# Substitutions in a nanobody against an Hpt domain protein

The target was an Hpt domain protein from Alphaproteobacteria.

Target sequence: MSSLQPNGDDPIDLAHLDNFTSGDKTLQSDVLKLFLDHVPAYLDQLDDTTSDQRKEQLHRLKGTARSVGAWPLAKLAEKAEQADFDEQLPLIRAMREEFARLKAFLP

Starting nanobody, numbered sequentially along the chain: EVQLVESGGGLVQAGGSLRLSCAASGSTVSDNPVGWYRQAPGKQRVVVASILTDDMIFYSNSVKGRFTISRDNAKNTVYLQMNSLKPEDTAVYYCWLEDPNREFYWGQGTQVTVSS

Backbone model:
Amino acid sequence: MSSLQPNGDDPIDLAHLDNFTSGDKTLQSDVLKLFLDHVPAYLDQLDDTTSDQRKEQLHRLKGTARSVGAWPLAKLAEKAEQADFDEQLPLIRAMREEFARLKAFLP
Amino acid sequence: EVQLVESGGGLVQAGGSLRLSCAASGSTVSDNPVGWYRQAPGKQRVVVASILTDDMIFYSNSVKGRFTISRDNAKNTVYLQMNSLKPEDTAVYYCWLEDPNREFYWGQGTQVTVSS
């Protein structure tokens, strides 16, 4: 099953997620569903926050993305966390686009 | 250096309860994914419960509804409340933490034995 090997361009590392969930496919599906429901709500909360509040929220989203193996999204969150206010909004838009790519990648 | 120390294990009758604790040092439970795995004799270590940095929580199906994971950020401690214990819950329970460099840290483990 070569589909479990990571691809540097893939929006999510399914091999990492499989290890994180101990090979439990039901748990893997539940984790992905929670993640897919969670991320859009979290990104929507960023619109009305201060730069410092955004950094804290981006830091937390980065951690969750890493845990499920969403490395490209996690990297964008890290960049946005470290960016000045004017640079954050384009990076958050890139995060929304990356999330859409991740959703399209999953069945 | 990240160190994790589990406690609270022991021998308990089926239907009973235990609360496991994991004291962390060298890293913070509020800023990192944390959780519990268990390893039954002759089996691989498998996930039990996890709390992610944005407070997303998940449980394996075998413990859902019976176990509750929580953390106390002020004490830098993670807990696992285990209710309605069954003999199949018998295992060594390990606390884990994933640091920002994607290194997983494990405690020494605490034995839980559930008698029929």
């Amino acid at each position: 099953m070569s589909s479990l090997q990571p691809n540097g361009d893939d929006p999510i590392d399914l091999a990492h997620l499989d290890n994180f969930t101990s090979g439990d496919k039901t748990l893997q599906s539940d984790v992905l569903k929670l993640f897919l429901d969670h991320v859009p709500a979290y990104l929507d909360q960023l619109d009305d926050t201060t730069s410092d509040q955004r950094k804290e929220q981006l830091h937390r989203l980065k951690g969750t993305a890493r845990s499920v193996g969403a490395w490209p999204l996690a990297k964008l969150a890290e960049k946005a966390e470290q960016a000045d206010f004017d640079e954050q909004l384009p990076l958050i838009r890139a995060m929304r686009e990356e999330f859409a790519r991740l959703k399209a990648f999953l069945p | 250096e990240v160190q994790l120390v589990e406690s609270g294990g022991g021998l308990v009758q089926a239907g009973g309860s235990l609360r496991l604790s994991c004291a962390a040092s060298g890293s913070t439970v509020s800023d990192n994914p944390v959780g519990w795995y268990r390893q039954a004799p002759g089996k691989q270590r498998v996930v039990v419960a996890s709390i992610l940095t944005d407070d997303m929580i998940f449980y394996s199906n075998s413990v859902k509804g019976r176990f509750t994971i929580s953390r106390d950020n002020a004490k830098n401690t993670v807990y696992l409340q285990m209710n309605s214990l069954k003999p199949e819950d018998t295992a060594v329970y390990y606390c884990w933490l994933e640091d920002p460099n994607r290194e997983f840290y494990w405690g020494q483990g605490t034995q839980v034995t559930v008698s029929s």

All structures and changes in binding described here came from prediction, not experiment.

## Design 1: P100T

Pro100 in CDR3 grazed the target's Arg66. With threonine there, the design ranked about level with the starting nanobody, which remained the running best. Thr100 made no lasting contact, suggesting that the original touch contributed little.

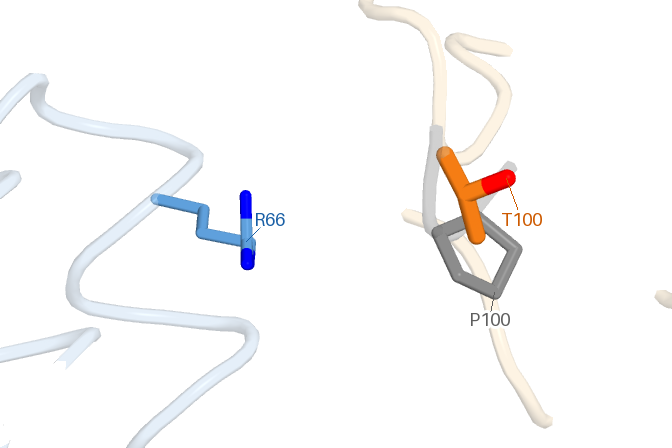
P100T near target Arg66, with the old side chain in gray, the new one in orange and the target in blue. The close-ups each come from a single predicted structure, whose polar contacts are dashed; the text counts only contacts that most of the models share.

## Design 2: Y59A

Alanine replaced Tyr59, a CDR2 residue that only brushed target Leu27. The substitution was predicted to boost binding and was carried forward. Ala59 was just as peripheral, and the binder's Arg71 came near the similarly charged target Arg60, so the contacts did not explain the gain.

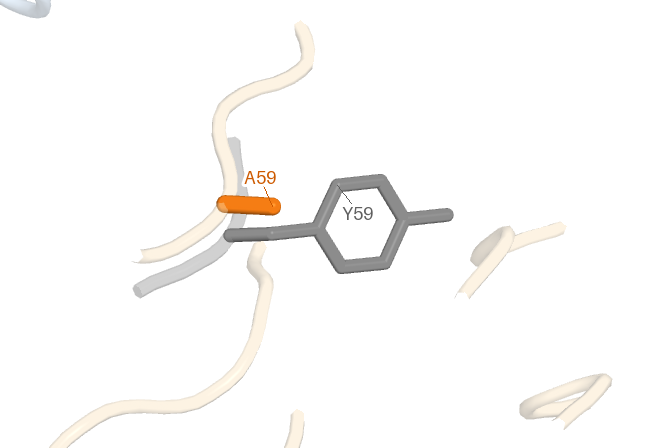
Y59A, with no target residue near enough to draw.

## Design 3: D54Q/M56E

In CDR2, Asp54 hydrogen-bonded to target His38 and Thr64 and lay against Tyr42 and Arg60, while Met56 rested on target Leu34, Phe35 and His38. Changing them to glutamine and glutamate was predicted to diminish binding sharply. No reliable complex emerged. A charge on that largely nonpolar patch may have been costly, though the two substitutions could not be judged separately.

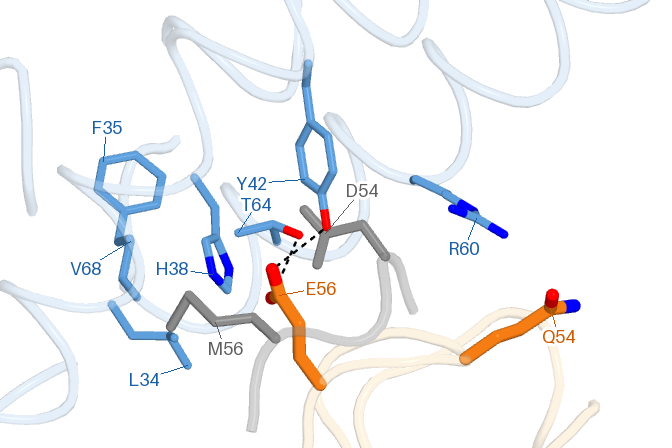
D54Q/M56E among target Leu34, Phe35, His38, Tyr42, Arg60 and Thr64.

## Design 4: L52S/M56K

Serine replaced CDR2's Leu52, which touched target Phe20, Thr64 and Ser67, and lysine replaced Met56 beside target Leu34, Phe35 and His38. The design ranked far below the running best and could not be placed on the target with confidence. Exchanging two hydrophobic side chains for polar ones probably removed useful packing.

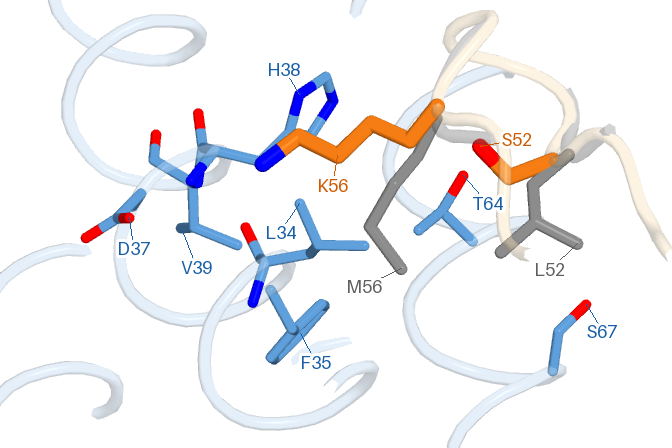
L52S/M56K laid onto the earlier design's pose, near target Leu34, Phe35, His38, Thr64 and Ser67.

## Design 5: D54T/M56A

Threonine took the place of Asp54, the hydrogen-bond partner of target His38 and Thr64, while Met56, on the target's Leu34 and Phe35 patch, was shortened to alanine. This pair ranked lower, and its binding geometry was uncertain. No charge had been added, so lost packing or lost hydrogen bonds were the likelier causes.

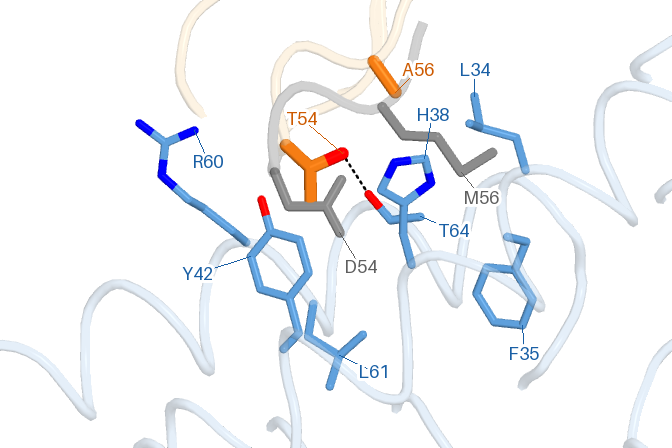
D54T/M56A with target Leu34, Phe35, His38, Tyr42, Arg60 and Thr64.

## Design 6: L52M

Leu52, lying against target Phe20, Thr64 and Ser67, was changed to methionine. Predicted binding diminished, and the model settled on no dependable arrangement. Both residues are hydrophobic, so the site may have preferred leucine's branched shape to a longer, more flexible chain.

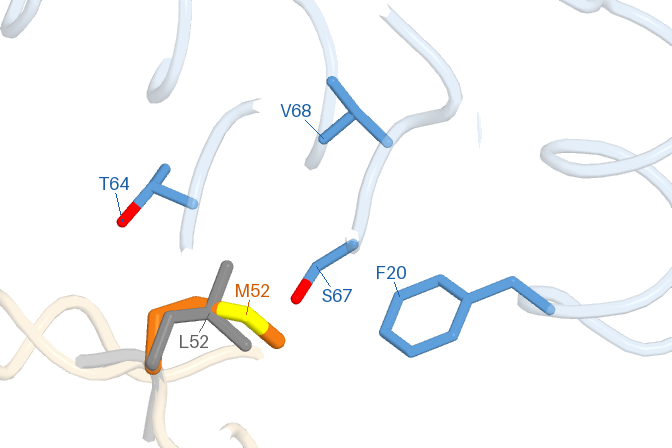
L52M beside target Phe20, Thr64, Ser67 and Val68.

## Design 7: F58V/F104W

Phe58 in CDR2 contacted target Phe20, Leu27 and Val31, whereas Phe104 in CDR3 had no consistent partner. With valine at 58 and tryptophan at 104, the design ranked far higher and became the running best.

Val58 kept the contacts with target Leu27 and Val31, and Trp104 reached target Asn19 and Phe20. Nearby, the binder's Leu52 exchanged target Thr64 for Val31, and its Asp55 engaged target His38 and Tyr42, although its Thr53 lost a hydrogen bond to the backbone of target Arg60. The smaller valine may have let CDR2 settle differently while the broad indole ring covered Phe20, but neither substitution was tested alone.

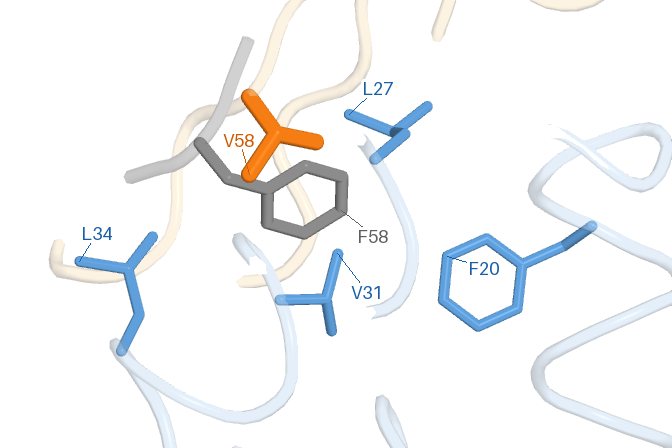
F58V with target Phe20, Leu27, Val31 and Leu34.

## Design 8: T53F

Thr53 in CDR2 made only glancing contact with target Gly63, Thr64 and Ser67. Phenylalanine here was predicted to diminish binding. Phe53 lay across target His59, Arg60, Gly63 and Thr64 and formed a backbone hydrogen bond to Ser67, but the binder's Asp55 lost target His38 and Tyr42. The bulky ring apparently gained its contacts at the expense of better ones.

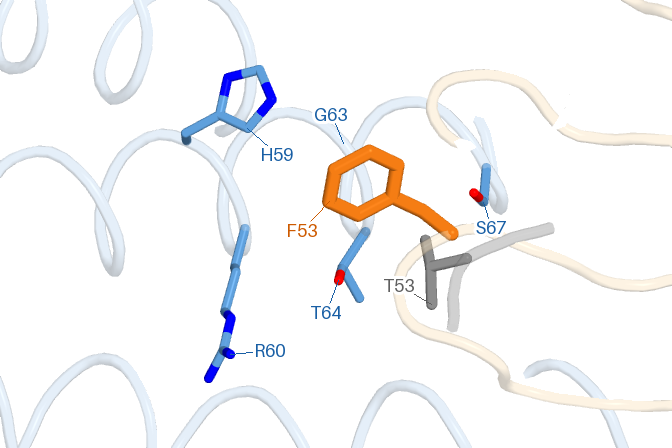
T53F against target His59, Arg60, Gly63, Thor64 and Ser67.

## Design 9: D54W/R102V

Asp54, which no longer held a stable contact in the running best, became tryptophan, and CDR3's Arg102, which leaned on target Trp71, became valine. The result ranked lower. Trp54 met target Arg60 and Val102 still reached Trp71, but the binder's Met56 left target Val31 and Phe35, and its Asp55 no longer lay against target His38. Disturbed CDR2 packing was a plausible cause, though either substitution could have been responsible.

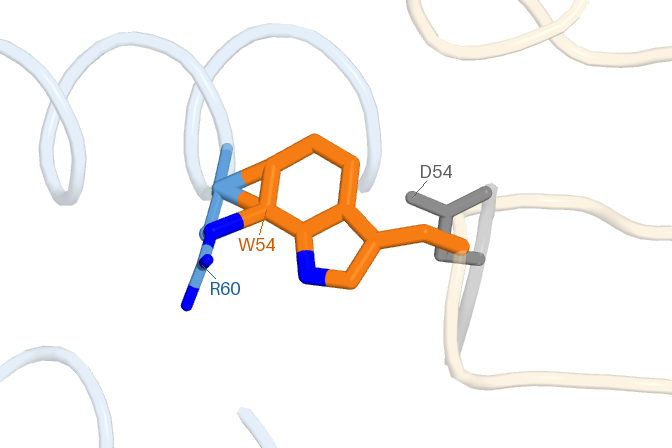
D54W next to target Arg60.

## Design 10: E98R

Arginine reversed the charge of Glu98, a CDR3 residue in faint contact with target His16. Predicted binding fell steeply. Although Arg98 hydrogen-bonded to His16, framework Val47 lost its backbone hydrogen bond to target Ser22, and the binder's Leu52 and Met56 both left target Val31. The long, positive side chain may have shifted the nanobody away from its better fit.

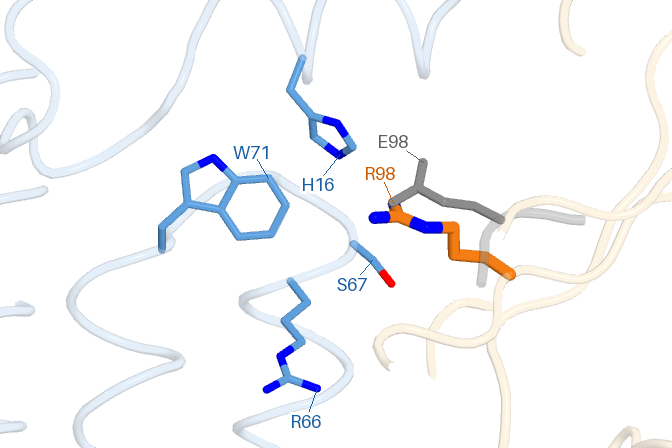
E98R with target His16, Arg66, Ser67 and Trp71.

## Design 11: V58L/W104A

Val58, touching target Leu27 and Val31, was enlarged to leucine, and Trp104, covering target Asn19 and Phe20, was cut to alanine. The design ranked below the running best. Leu58 kept the same partners, but Ala104 fell short of the target and the binder's Leu52 lost target Val31. This suggested a useful role for the indole ring, without excluding crowding by Leu58.

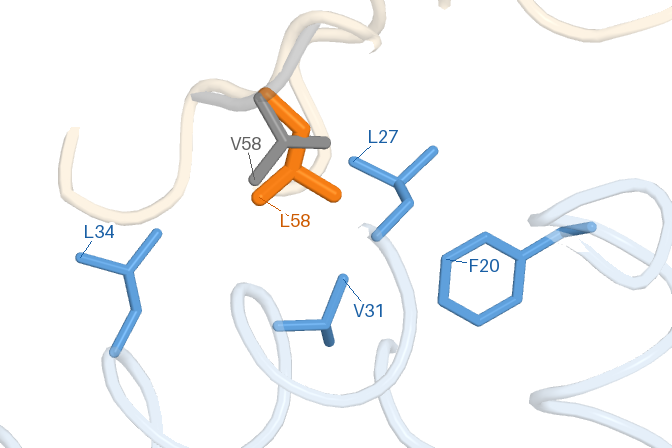
V58L near target Phe20, Leu27, Val31 and Leu34.

## Design 12: D55G

Asp55 in CDR2 sat against target His38 and hydrogen-bonded to Tyr42. Replacing it with glycine was predicted to diminish binding greatly. Both interactions vanished, and the binder's Leu52 and Met56 lost target Val31, even as its Asp54 regained target Thor64. Aspartate probably anchored the loop, which glycine would also have made more flexible.

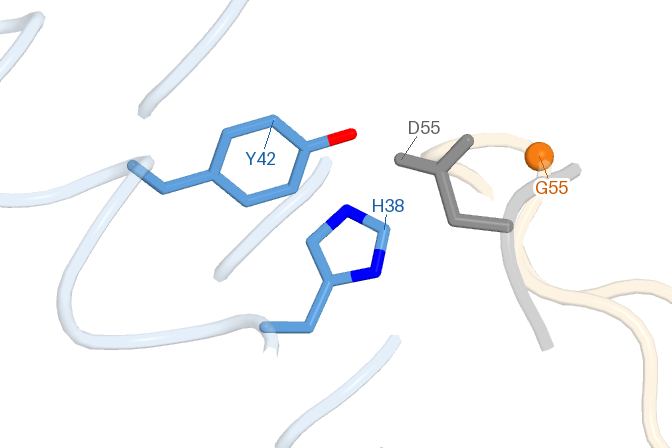
D55G opposite target His38 and Tyr42.

## Design 13: S50L

Ser50 in CDR2 had no regular contact with the target. Leucine at this position ranked higher and was added to the running best. Leu50 reached target Phe20, as did the binder's Trp96. The larger, nonpolar side chain likely filled a gap beside the aromatic ring and shielded it from water.

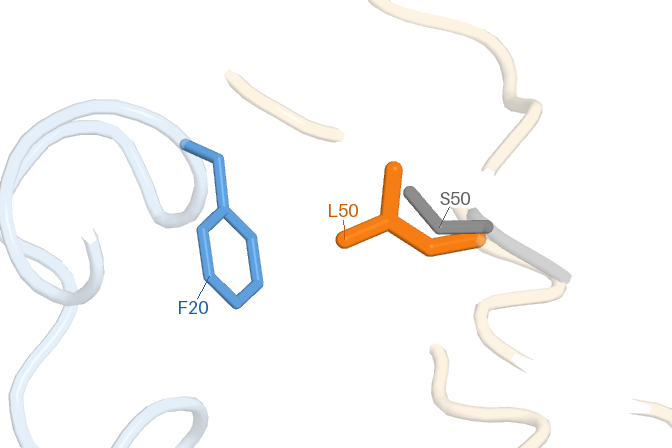
S50L beside target Phe20.

## Design 14: L52N/D55G

Asparagine replaced Leu52, now against target Phe20 and Val31, and glycine replaced Asp55, the partner of target His38 and Tyr42. Together they were predicted to diminish binding. Asn52 touched target Ser67 instead, Gly55 made no lasting contact, and the binder's Met56 lost target Val31 and Phe35. New hydrogen bonds, from the binder's Asp31 and Asn32 to target Arg66 and from its Asp54 to target Tyr42, apparently did not make up for these losses.

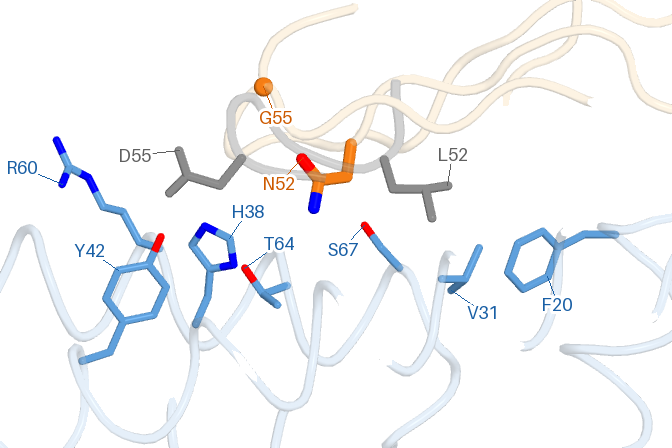
L52N/D55G among target Phe20, Val31, His38, Tyr42 and Ser67.

## Design 15: I57E

Ile57 in CDR2, which skimmed target Leu34, became glutamate. The ranking hardly moved, and the substitution was not kept. Glu57 stayed at the margin of the interface, where its charge could presumably remain in water.

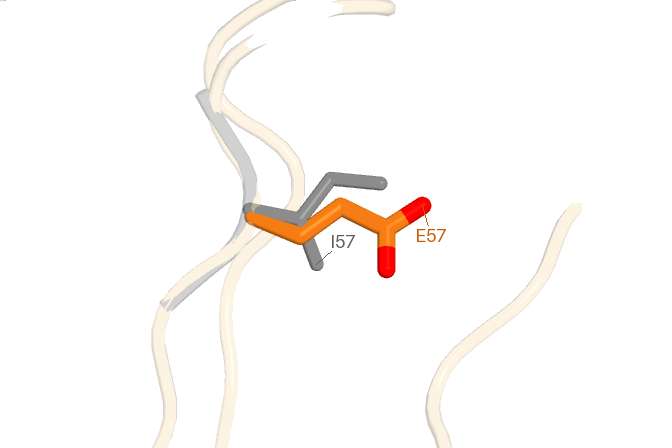
I57E, with no target residue within drawing distance.

## Design 16: N101Y

Tyrosine was substituted for Asn101, a CDR3 residue lightly touching target Arg66. Predicted binding was essentially unchanged, so the running best stood. Tyr101 found no stable partner, which probably explained why its larger surface added nothing.

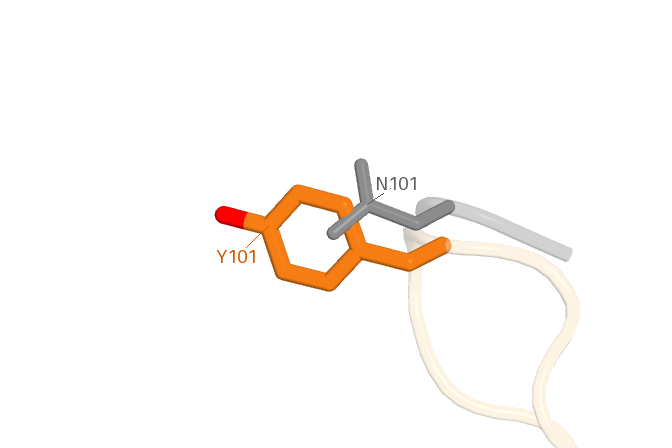
N101Y, with no target residue close enough to show.

## Design 17: D31S/P100R

Asp31 in CDR1 had no persistent contact, while Pro100 now made a backbone hydrogen bond to target Arg66. With serine and arginine in their respective places, the design ranked alongside the running best and did not replace it. Neither new residue engaged the target consistently, suggesting that the bond to Arg66 was dispensable.

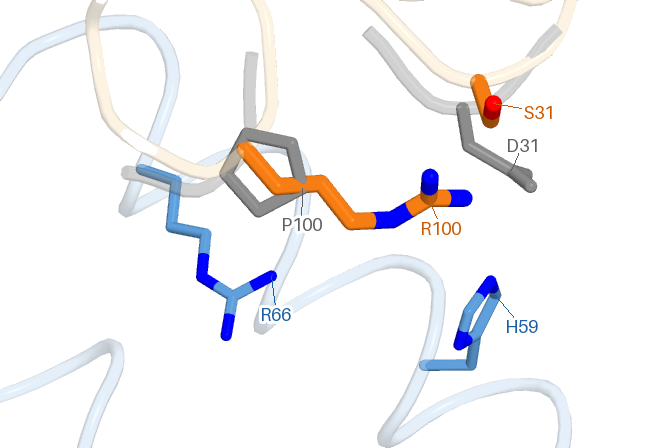
D31S/P100R with target His59 and Arg66.

## The final design: S50L/F58V/Y59A/F104W

Design 13 was the best overall. It ranked far higher than the starting nanobody, and its interface was modelled with confidence.

Final sequence: EVQLVESGGGLVQAGGSLRLSCAASGSTVSDNPVGWYRQAPGKQRVVVALILTDDMIVASNSVKGRFTISRDNAKNTVYLQMNSLKPEDTAVYYCWLEDPNREWYWGQGTQVTVSS

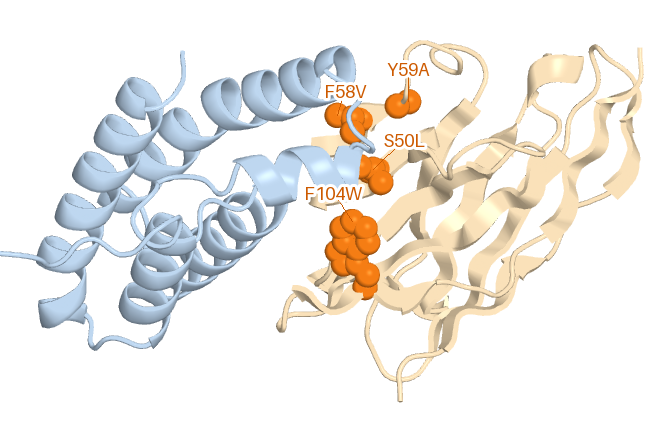
The final complex, with the target in pale blue, the nanobody in pale orange and the side chains that differ from the start as orange spheres.

## What the target wants from a binder

The predictions favored hydrophobic cover for target Phe20, supplied by the binder's Leu50, Leu52, Trp96 and Trp104. Next to it, the target's Leu27, Val31, Leu34 and Phe35 suited a compact valine at binder position 58 and methionine at 56. Alanine was preferred to tyrosine at 59, for no evident structural reason.

The best-supported polar anchor was the binder's Asp55, facing target His38 and Tyr42. The framework also contributed, though it was never varied: Tyr37 hydrogen-bonded to the backbone of target Phe20, the Val47 backbone bonded to target Ser22, and Lys64 formed a salt bridge with target Asp30.

The predictions disfavored methionine at binder position 52, phenylalanine at 53, glycine at 55 and arginine at 98. Paired substitutions that made 52 polar, replaced Asp54 or Met56, or shortened Trp104 also ranked lower, while those tried at 31, 57, 100 and 101 mattered little. Extra contacts were not favored when they displaced the packing around target Val31 or the binder's Asp55 anchor.